# A minibinder against glutamine-hydrolyzing asparagine synthase

The starting design is a 63-residue minibinder that pairs two of its strands with strands of the target, glutamine-hydrolyzing asparagine synthase. Structures and binding outcomes here are all predictions, with no experiment behind them.

Target sequence: MCGITGFWNLDGKPVNREELIRFTNQISHRGPDGWDVHIFDSASLGFGHRRLAIIDTTDAGRQPMSYANRYWMVFNGELYNFVELRKELEGLGYQFTTDSDTEVVLASYDKWGEDCQFKFNGMWALVIWDTQEKDCLHHVTASV

Starting binder: RELEFPVDQPGVSIKLTPVSDDTVSIDIRLPDGRRVRHRARGDSTVAITADPDDPGFSLKVLD

Backbone model:
């Protein structure tokens, strides 16, 4: 599992990228093998993580993701039961435009709030920024 | 100042919620179901770190 760092400037000023990089690089006591940072331009929030694999740069280029013109998310991991969760959410009135597990994560958060984590089966680190309620969920799970 | 939460396993949920113009609530849900709440000034920076080599996480409030 990657190490992660979350930054939130509570005064609304943009996160300083160099400062976020420094904090992200402090996670491991062995020195860096790889890292990425993400800054949410509309939320004064940064997300950094350390990776063990060099080839993960393409995944970092696809984040952060927005959803429903309200949520921004960075998601690193796999949601093993996303097909089942999608069916449950469709039964509750949600409509999906992609086949992605990330859309399922965000719909789950919209429906169940932070308790969505008890629905999930998988391994992940995520940060969700709610631009409407102005709150942020930072959640990390262990792999078995 | 710096807060550390030594836990035996990861699985931490941390929610940051503005309470007022100058106060943010930091709500932490630990893997064992405990909930911990802290408040920070609205002009603070909150940094949360989880180390893959250490079972736990730290939360720093940078004033």
């Amino acid at each position: 599992m990657c190490g992660i760092t979350g930054f939130w400037n509570l005064d609304g000023k943009p996160v300083n990228r160099e400062e976020l990089i420094r904090f992200t690089n402090q996670i491991s006591h062995r020195g860096p093998d790889g890292w990425d940072v993400h800054i949410f331009d509309s939320a004064s929030l940064g997300f950094g993580h350390r990776r063990l694999a060099i080839i993960d740069t393409t995944d970092a280029g696809r984040q952060p993701m927005s959803y429903a013109n309200r949520y921004w998310m960075v998601f690193n991991g796999e949601l093993y039961n996303f097909v089942e969760l999608r069916k449950e959410l469709e039964g509750l009135g949600y409509q999906f435009t992609t086949d992605s597990d990330t859309e399922v994560v965000l719909a789950s958060y919209d429906k169940w709030g932070e308790d969505c984590q008890f629905k999930f089966n998988g391994m992940w680190a995520l940060v969700i920024w709610d631009t409407q309620e102005k709150d942020c969920l930072h959640h990390v799970t262990a792999s078995v | 100042r710096e807060l550390e939460f030594p836990v035996d396993q990861p699985g931490v949920s941390i929610k940051l919620t503005p309470v007022s113009d100058d106060t943010v609530s930091i709500d932490i849900r630990l893997p064992d179901g405990r909930r911990v709440r802290h408040r920070a000034r609205g002009d603070s920076t909150v940094a949360i770190t989880a180390d893959p080599d250490d079972p736990g996480f730290s939360l720093k409030v940078l004033d």

Binder strand 5 runs along the target's N-terminal strand, with V46, I48 and A50 forming backbone hydrogen bonds to target W8, G6 and I4. On strand 2, binder I14 and L16 pair with target H138 and C136. Binder K15, R29 and R35 form salt bridges with target D135, D115 and E114, respectively. Each trial makes substitutions in the baseline, the best design up to that point.

## Strand 5 and the adjoining loop

Trial 1 makes D53A, and predicted affinity is lower. Binder D53 sits in the loop after strand 5 and only grazes target R30, yet with alanine the complex cannot be modelled confidently. So faint a contact does little to explain the loss, and the starting design remains the baseline.

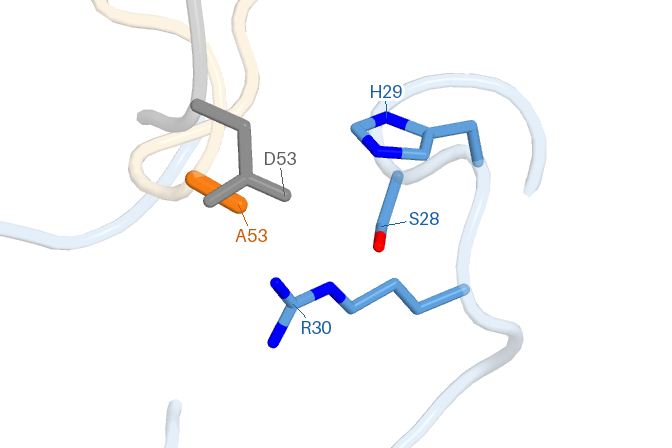
D53A near target S28, H29 and R30, with the variant laid onto the earlier pose (old side chain gray, new orange, target residues blue). Each close-up shows one of several predicted models, with close polar atoms joined by dashes; the description keeps to bonds found in a majority of the models.

Trial 2 combines I48F, A50V and P52L for a large predicted gain. Where I48 lay against target H138, F48 also reaches target T5, G6, F47 and V127. V50 adds contacts with target A125, H138 and V140, and both positions keep their backbone pairing. L52 meets target W124 and, having the amide hydrogen that proline lacks, can extend the pairing to target C2. Elsewhere, binder G11 and S13 gain hydrogen bonds to target Q117 and E114, while the backbone bonds from G11 and V12 to target V140 go.

Fuller hydrophobic packing and longer pairing probably account for the gain, though the credit cannot be divided here. This design becomes the baseline.

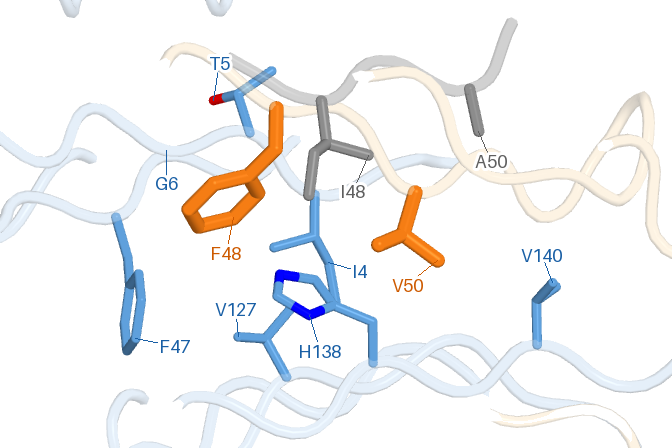
I48F and A50V among target I4, T5, G6, F47, V127, H138 and V140.

## The paired strands and their flanking loops

With L16F in trial 3, computed binding goes down sharply. The strand 2 residue keeps its backbone bond to target C136 and its contact with H138, and the ring adds target W8. However, binder I14 loses a hydrogen bond to target H138, and binder P18 and D21 part from target L10 and D11. The extra bulk may push its neighbours out of place.

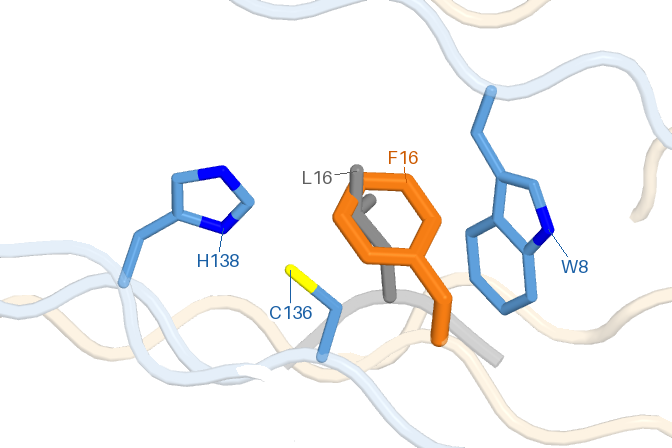
L16F beside target W8, C136 and H138.

Trial 4 tests F48Q, and predicted affinity is much lower. The phenylalanine fits against a largely nonpolar patch that includes target F47 and V127, whereas the glutamine variant has no reliable placement. A polar amide is presumably a poor replacement for the ring's broad hydrophobic surface.

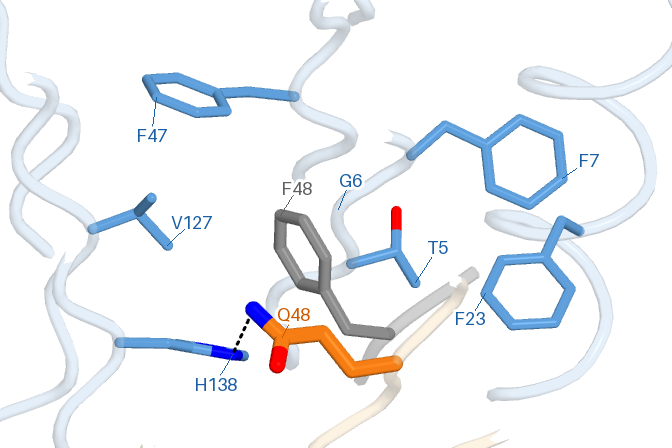
F48Q among target T5, G6, F7, F23, F47, V127 and H138.

In trial 5, D21L, P31R and D51Q together have a strongly negative predicted effect. Loop residue 21 goes from resting against target D11 to merely brushing it, while positions 31 and 51 are marginal before and after. Binder S13 and I14 lose hydrogen bonds to target E114 and H138. These changes do not single out a responsible substitution.

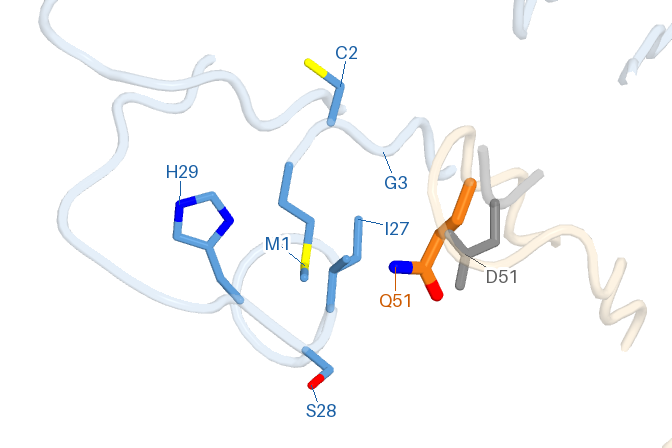
D51Q near target M1, C2, G3 and I27.

Trial 6 makes V12A, S13A and L52I, and predicted binding is greatly reduced. A12 loses the backbone bond to target H139. A13 touches that histidine but has no hydroxyl to offer target E114. I52 still meets target W124 and adds M123, but no longer pairs with C2. Hydrogen bonds thus go on both sides of the interface, and any of these losses could matter.

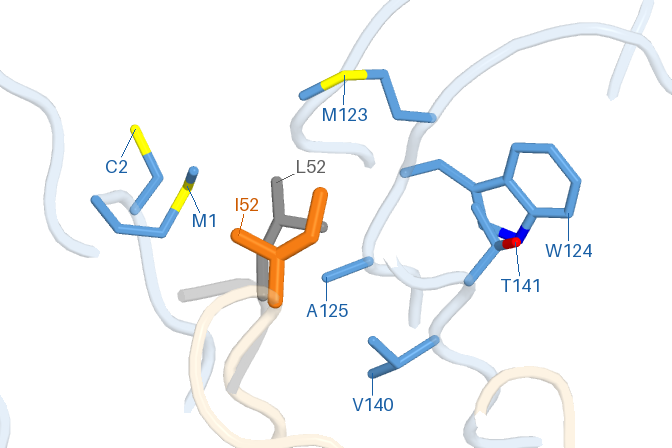
L52I near target C2, M123 and W124.

Trial 7 joins L16F with P55E and L62W, giving a large predicted loss. F16 again reaches target W8, and binder I14 again loses a bond to target H138. E55 gives up the proline's contacts with target V140 and A142, while W62 on strand 6 gains target F23. Since L16F is costly alone, the other two cannot be judged.

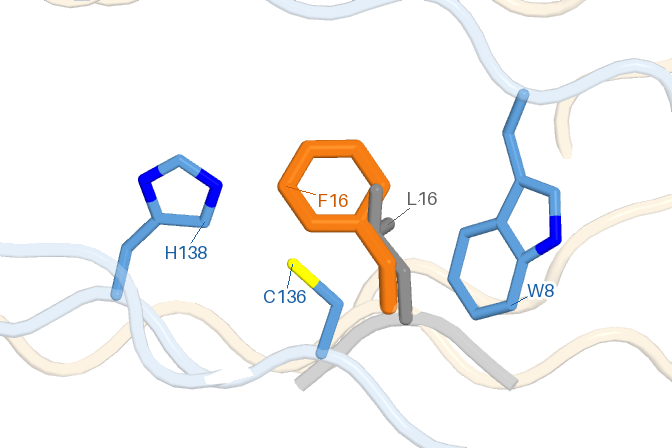
L16F with target W8, C136 and H138.

## Around target E114 and H139

For S13D, R35Q and D53N in trial 8, predicted affinity is far lower. In the baseline, binder S13 and R35 both engage target E114, and D53 now hydrogen-bonds to the backbone of target M1 and C2. The variant's position on the target is uncertain. Adding an acid near E114 while removing a positive partner is a plausible cause, though D53N may contribute.

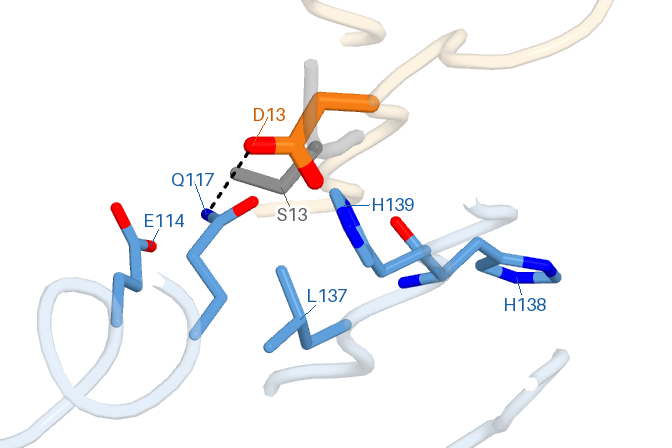
S13D near target E114, Q117, L137 and H139.

Trial 9 introduces V12P, and computed binding goes down steeply. The backbone bond from this loop position to target H139 disappears, and neighbouring G11 and S13 lose their bonds to target Q117 and E114, although G11 gains one to V140. Proline restricts the backbone and cannot donate a hydrogen bond, so it probably reshapes the entry to strand 2.

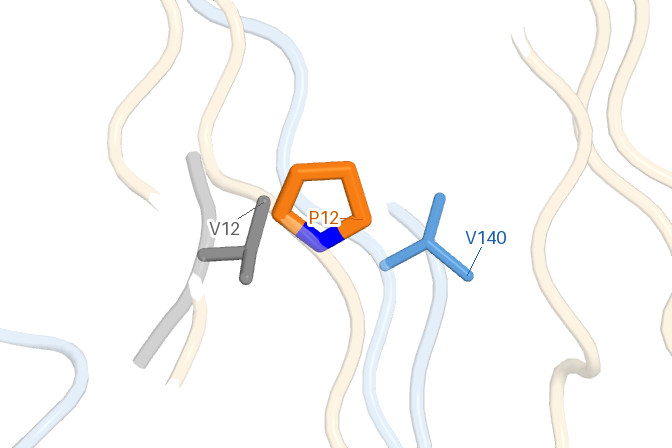
V12P beside target V140.

The predicted effect of S13E in trial 10 is strongly negative. Glutamate touches target L137 and hydrogen-bonds to H139, but it replaces serine's bond to target E114 with a nearby like charge. The salt bridge from binder R35 to that residue also breaks. Repulsion seems to outweigh the added contacts.

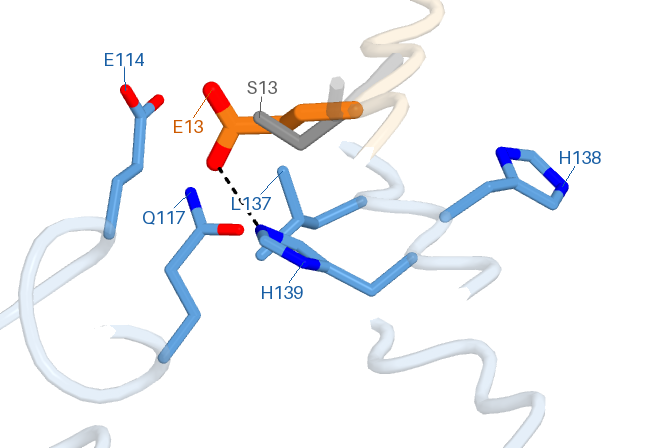
S13E among target E114, Q117, L137 and H139.

## The central strands and their neighbours

Trial 11 combines R29N, F48M and V50F, and predicted binding is much reduced. N29 on strand 3 cannot keep the arginine's salt bridge to target D115. M48 retains its backbone pairing but, of the ring's side-chain partners, keeps only target H138, which F50 in turn loses. Moving the aromatic ring along the strand does not reproduce the packing, although the lost charge may matter too.

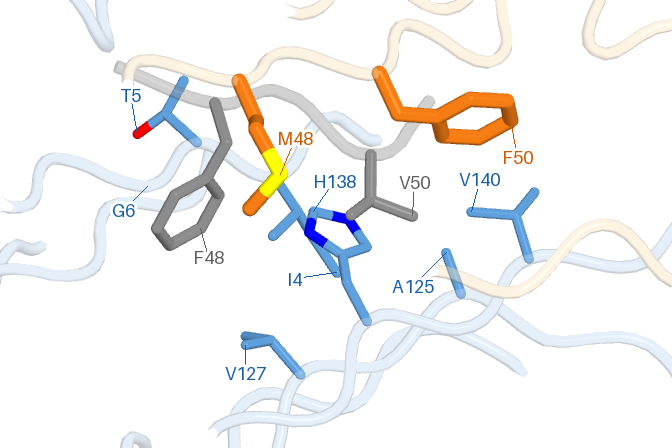
V50F and F48M near target I4, G6, A125, V127, H138 and V140.

V46T, D53E and G56M bring a large predicted loss in trial 12. Baseline V46 pairs with target W8 and leans on L10, D53 holds the target's N-terminus, and G56 only skims target V140. No trustworthy pose emerges for the variant. Threonine's hydroxyl may suit the leucine contact poorly, but the substitutions cannot be separated.

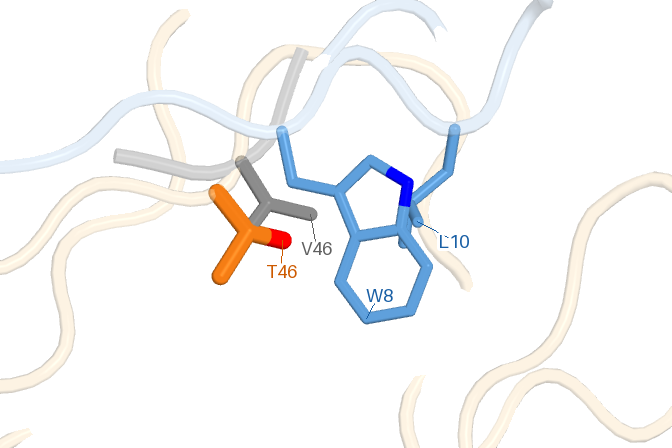
V46T beside target W8 and L10.

Trial 13 makes F57N, and predicted affinity is markedly lower. The strand 6 phenylalanine rests against target H138, whereas asparagine makes no consistent contact. Binder G11, S13 and I14 also lose hydrogen bonds, which suggests that the ring helps hold strand 2 and its loop in place.

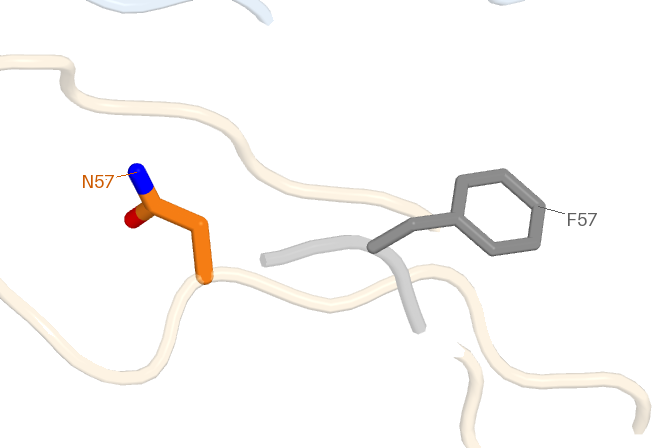
F57N, with the old binder laid onto the new pose and no target residue close enough to draw.

With S13A, R35K and V50I in trial 14, computed binding goes down a long way. A13 loses the hydrogen bond to target E114, and K35 on strand 4 fails to keep the salt bridge despite its positive charge. I50 stays paired and trades contact with target A125 for I4. Losing these two links to E114 is a likely cause, though it is not isolated.

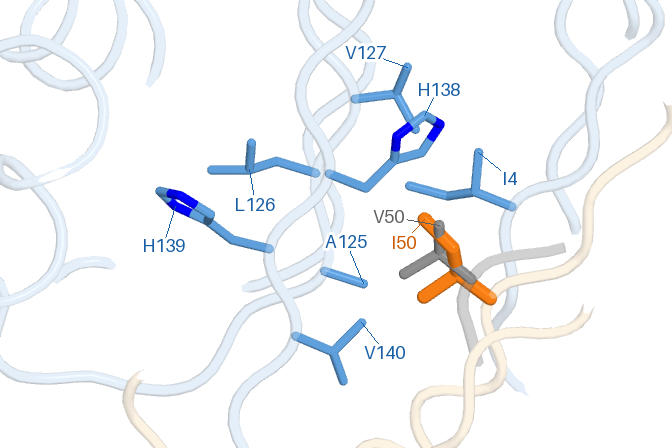
V50I among target I4, A125, V127, H138 and V140.

Trial 15 tests T17S, V46I and F48I, with a strongly negative predicted effect. Position 17 stays peripheral, and I46 keeps the valine's contacts. I48 remains paired and touches target H138, but loses the wider packing with target T5, G6, F47 and V127. That is the clearest local change and agrees with trial 4, although the other substitutions may share responsibility.

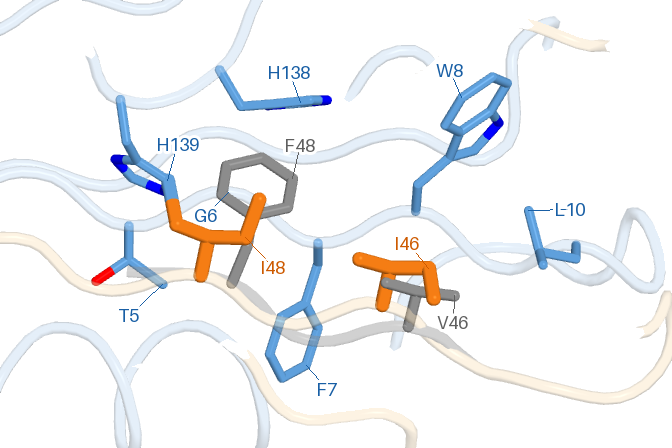
F48I and V46I along target T5, G6, W8, L10 and H138.

Trial 16 makes K15R, and predicted binding is improved. In the baseline, this strand 2 lysine touches target D135 but forms its salt bridge with E114. Arginine bridges both acids, hydrogen-bonds to target Y109 and lies against L137. Its broad guanidinium group can serve several partners at once, which likely explains the gain. The substitution is kept.

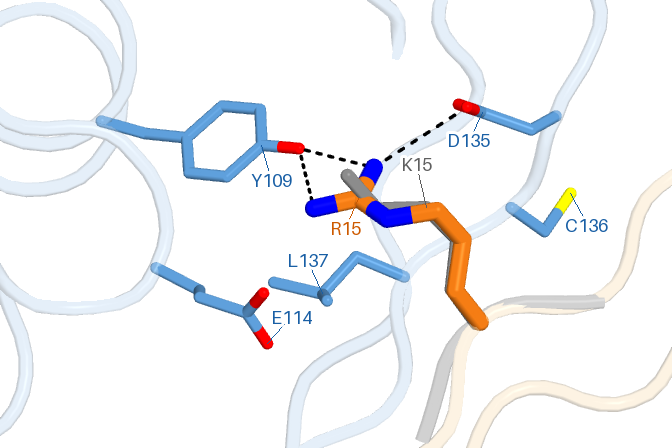
R15 from the K15R substitution among target Y109, E114, D135 and L137.

## What the target asks of a binder

The best design carries K15R, I48F, A50V and P52L. Its interface is modelled confidently, and its predicted affinity is much higher than that of the starting design.

Final binder: RELEFPVDQPGVSIRLTPVSDDTVSIDIRLPDGRRVRHRARGDSTVAFTVDLDDPGFSLKVLD

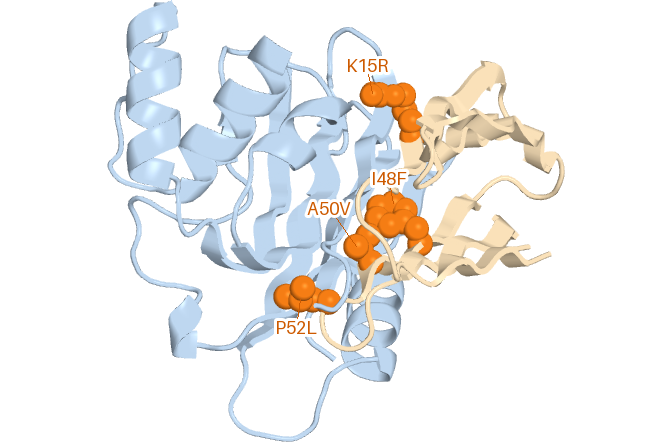
The final complex, with the target pale blue, the binder pale orange and side chains that differ from the start as orange spheres.

The predictions favor backbone pairing on both sides, from binder positions 14 and 16 to target H138 and C136, and from 46, 48, 50 and 52 to the target's N-terminal strand. Between these strands they favor fitted hydrophobic side chains: phenylalanine at binder positions 48 and 57, and leucine rather than phenylalanine at 16. Valine at 50 and leucine at 52 belong to the favored combination, but neither is tested alone.

At the acidic patch of target E114, D115 and D135, the predictions favor arginine at binder position 15 and a small, neutral hydrogen-bond donor, serine, at 13. Binder R29, R35 and D53 also appear worth keeping, though the arginines are changed only in combination.

The predictions argue against an acid at binder position 13, proline at 12, and polar replacements for the rings at 48 and 57. An added contact is no guarantee of a predicted gain, particularly when it costs existing hydrogen bonds or salt bridges.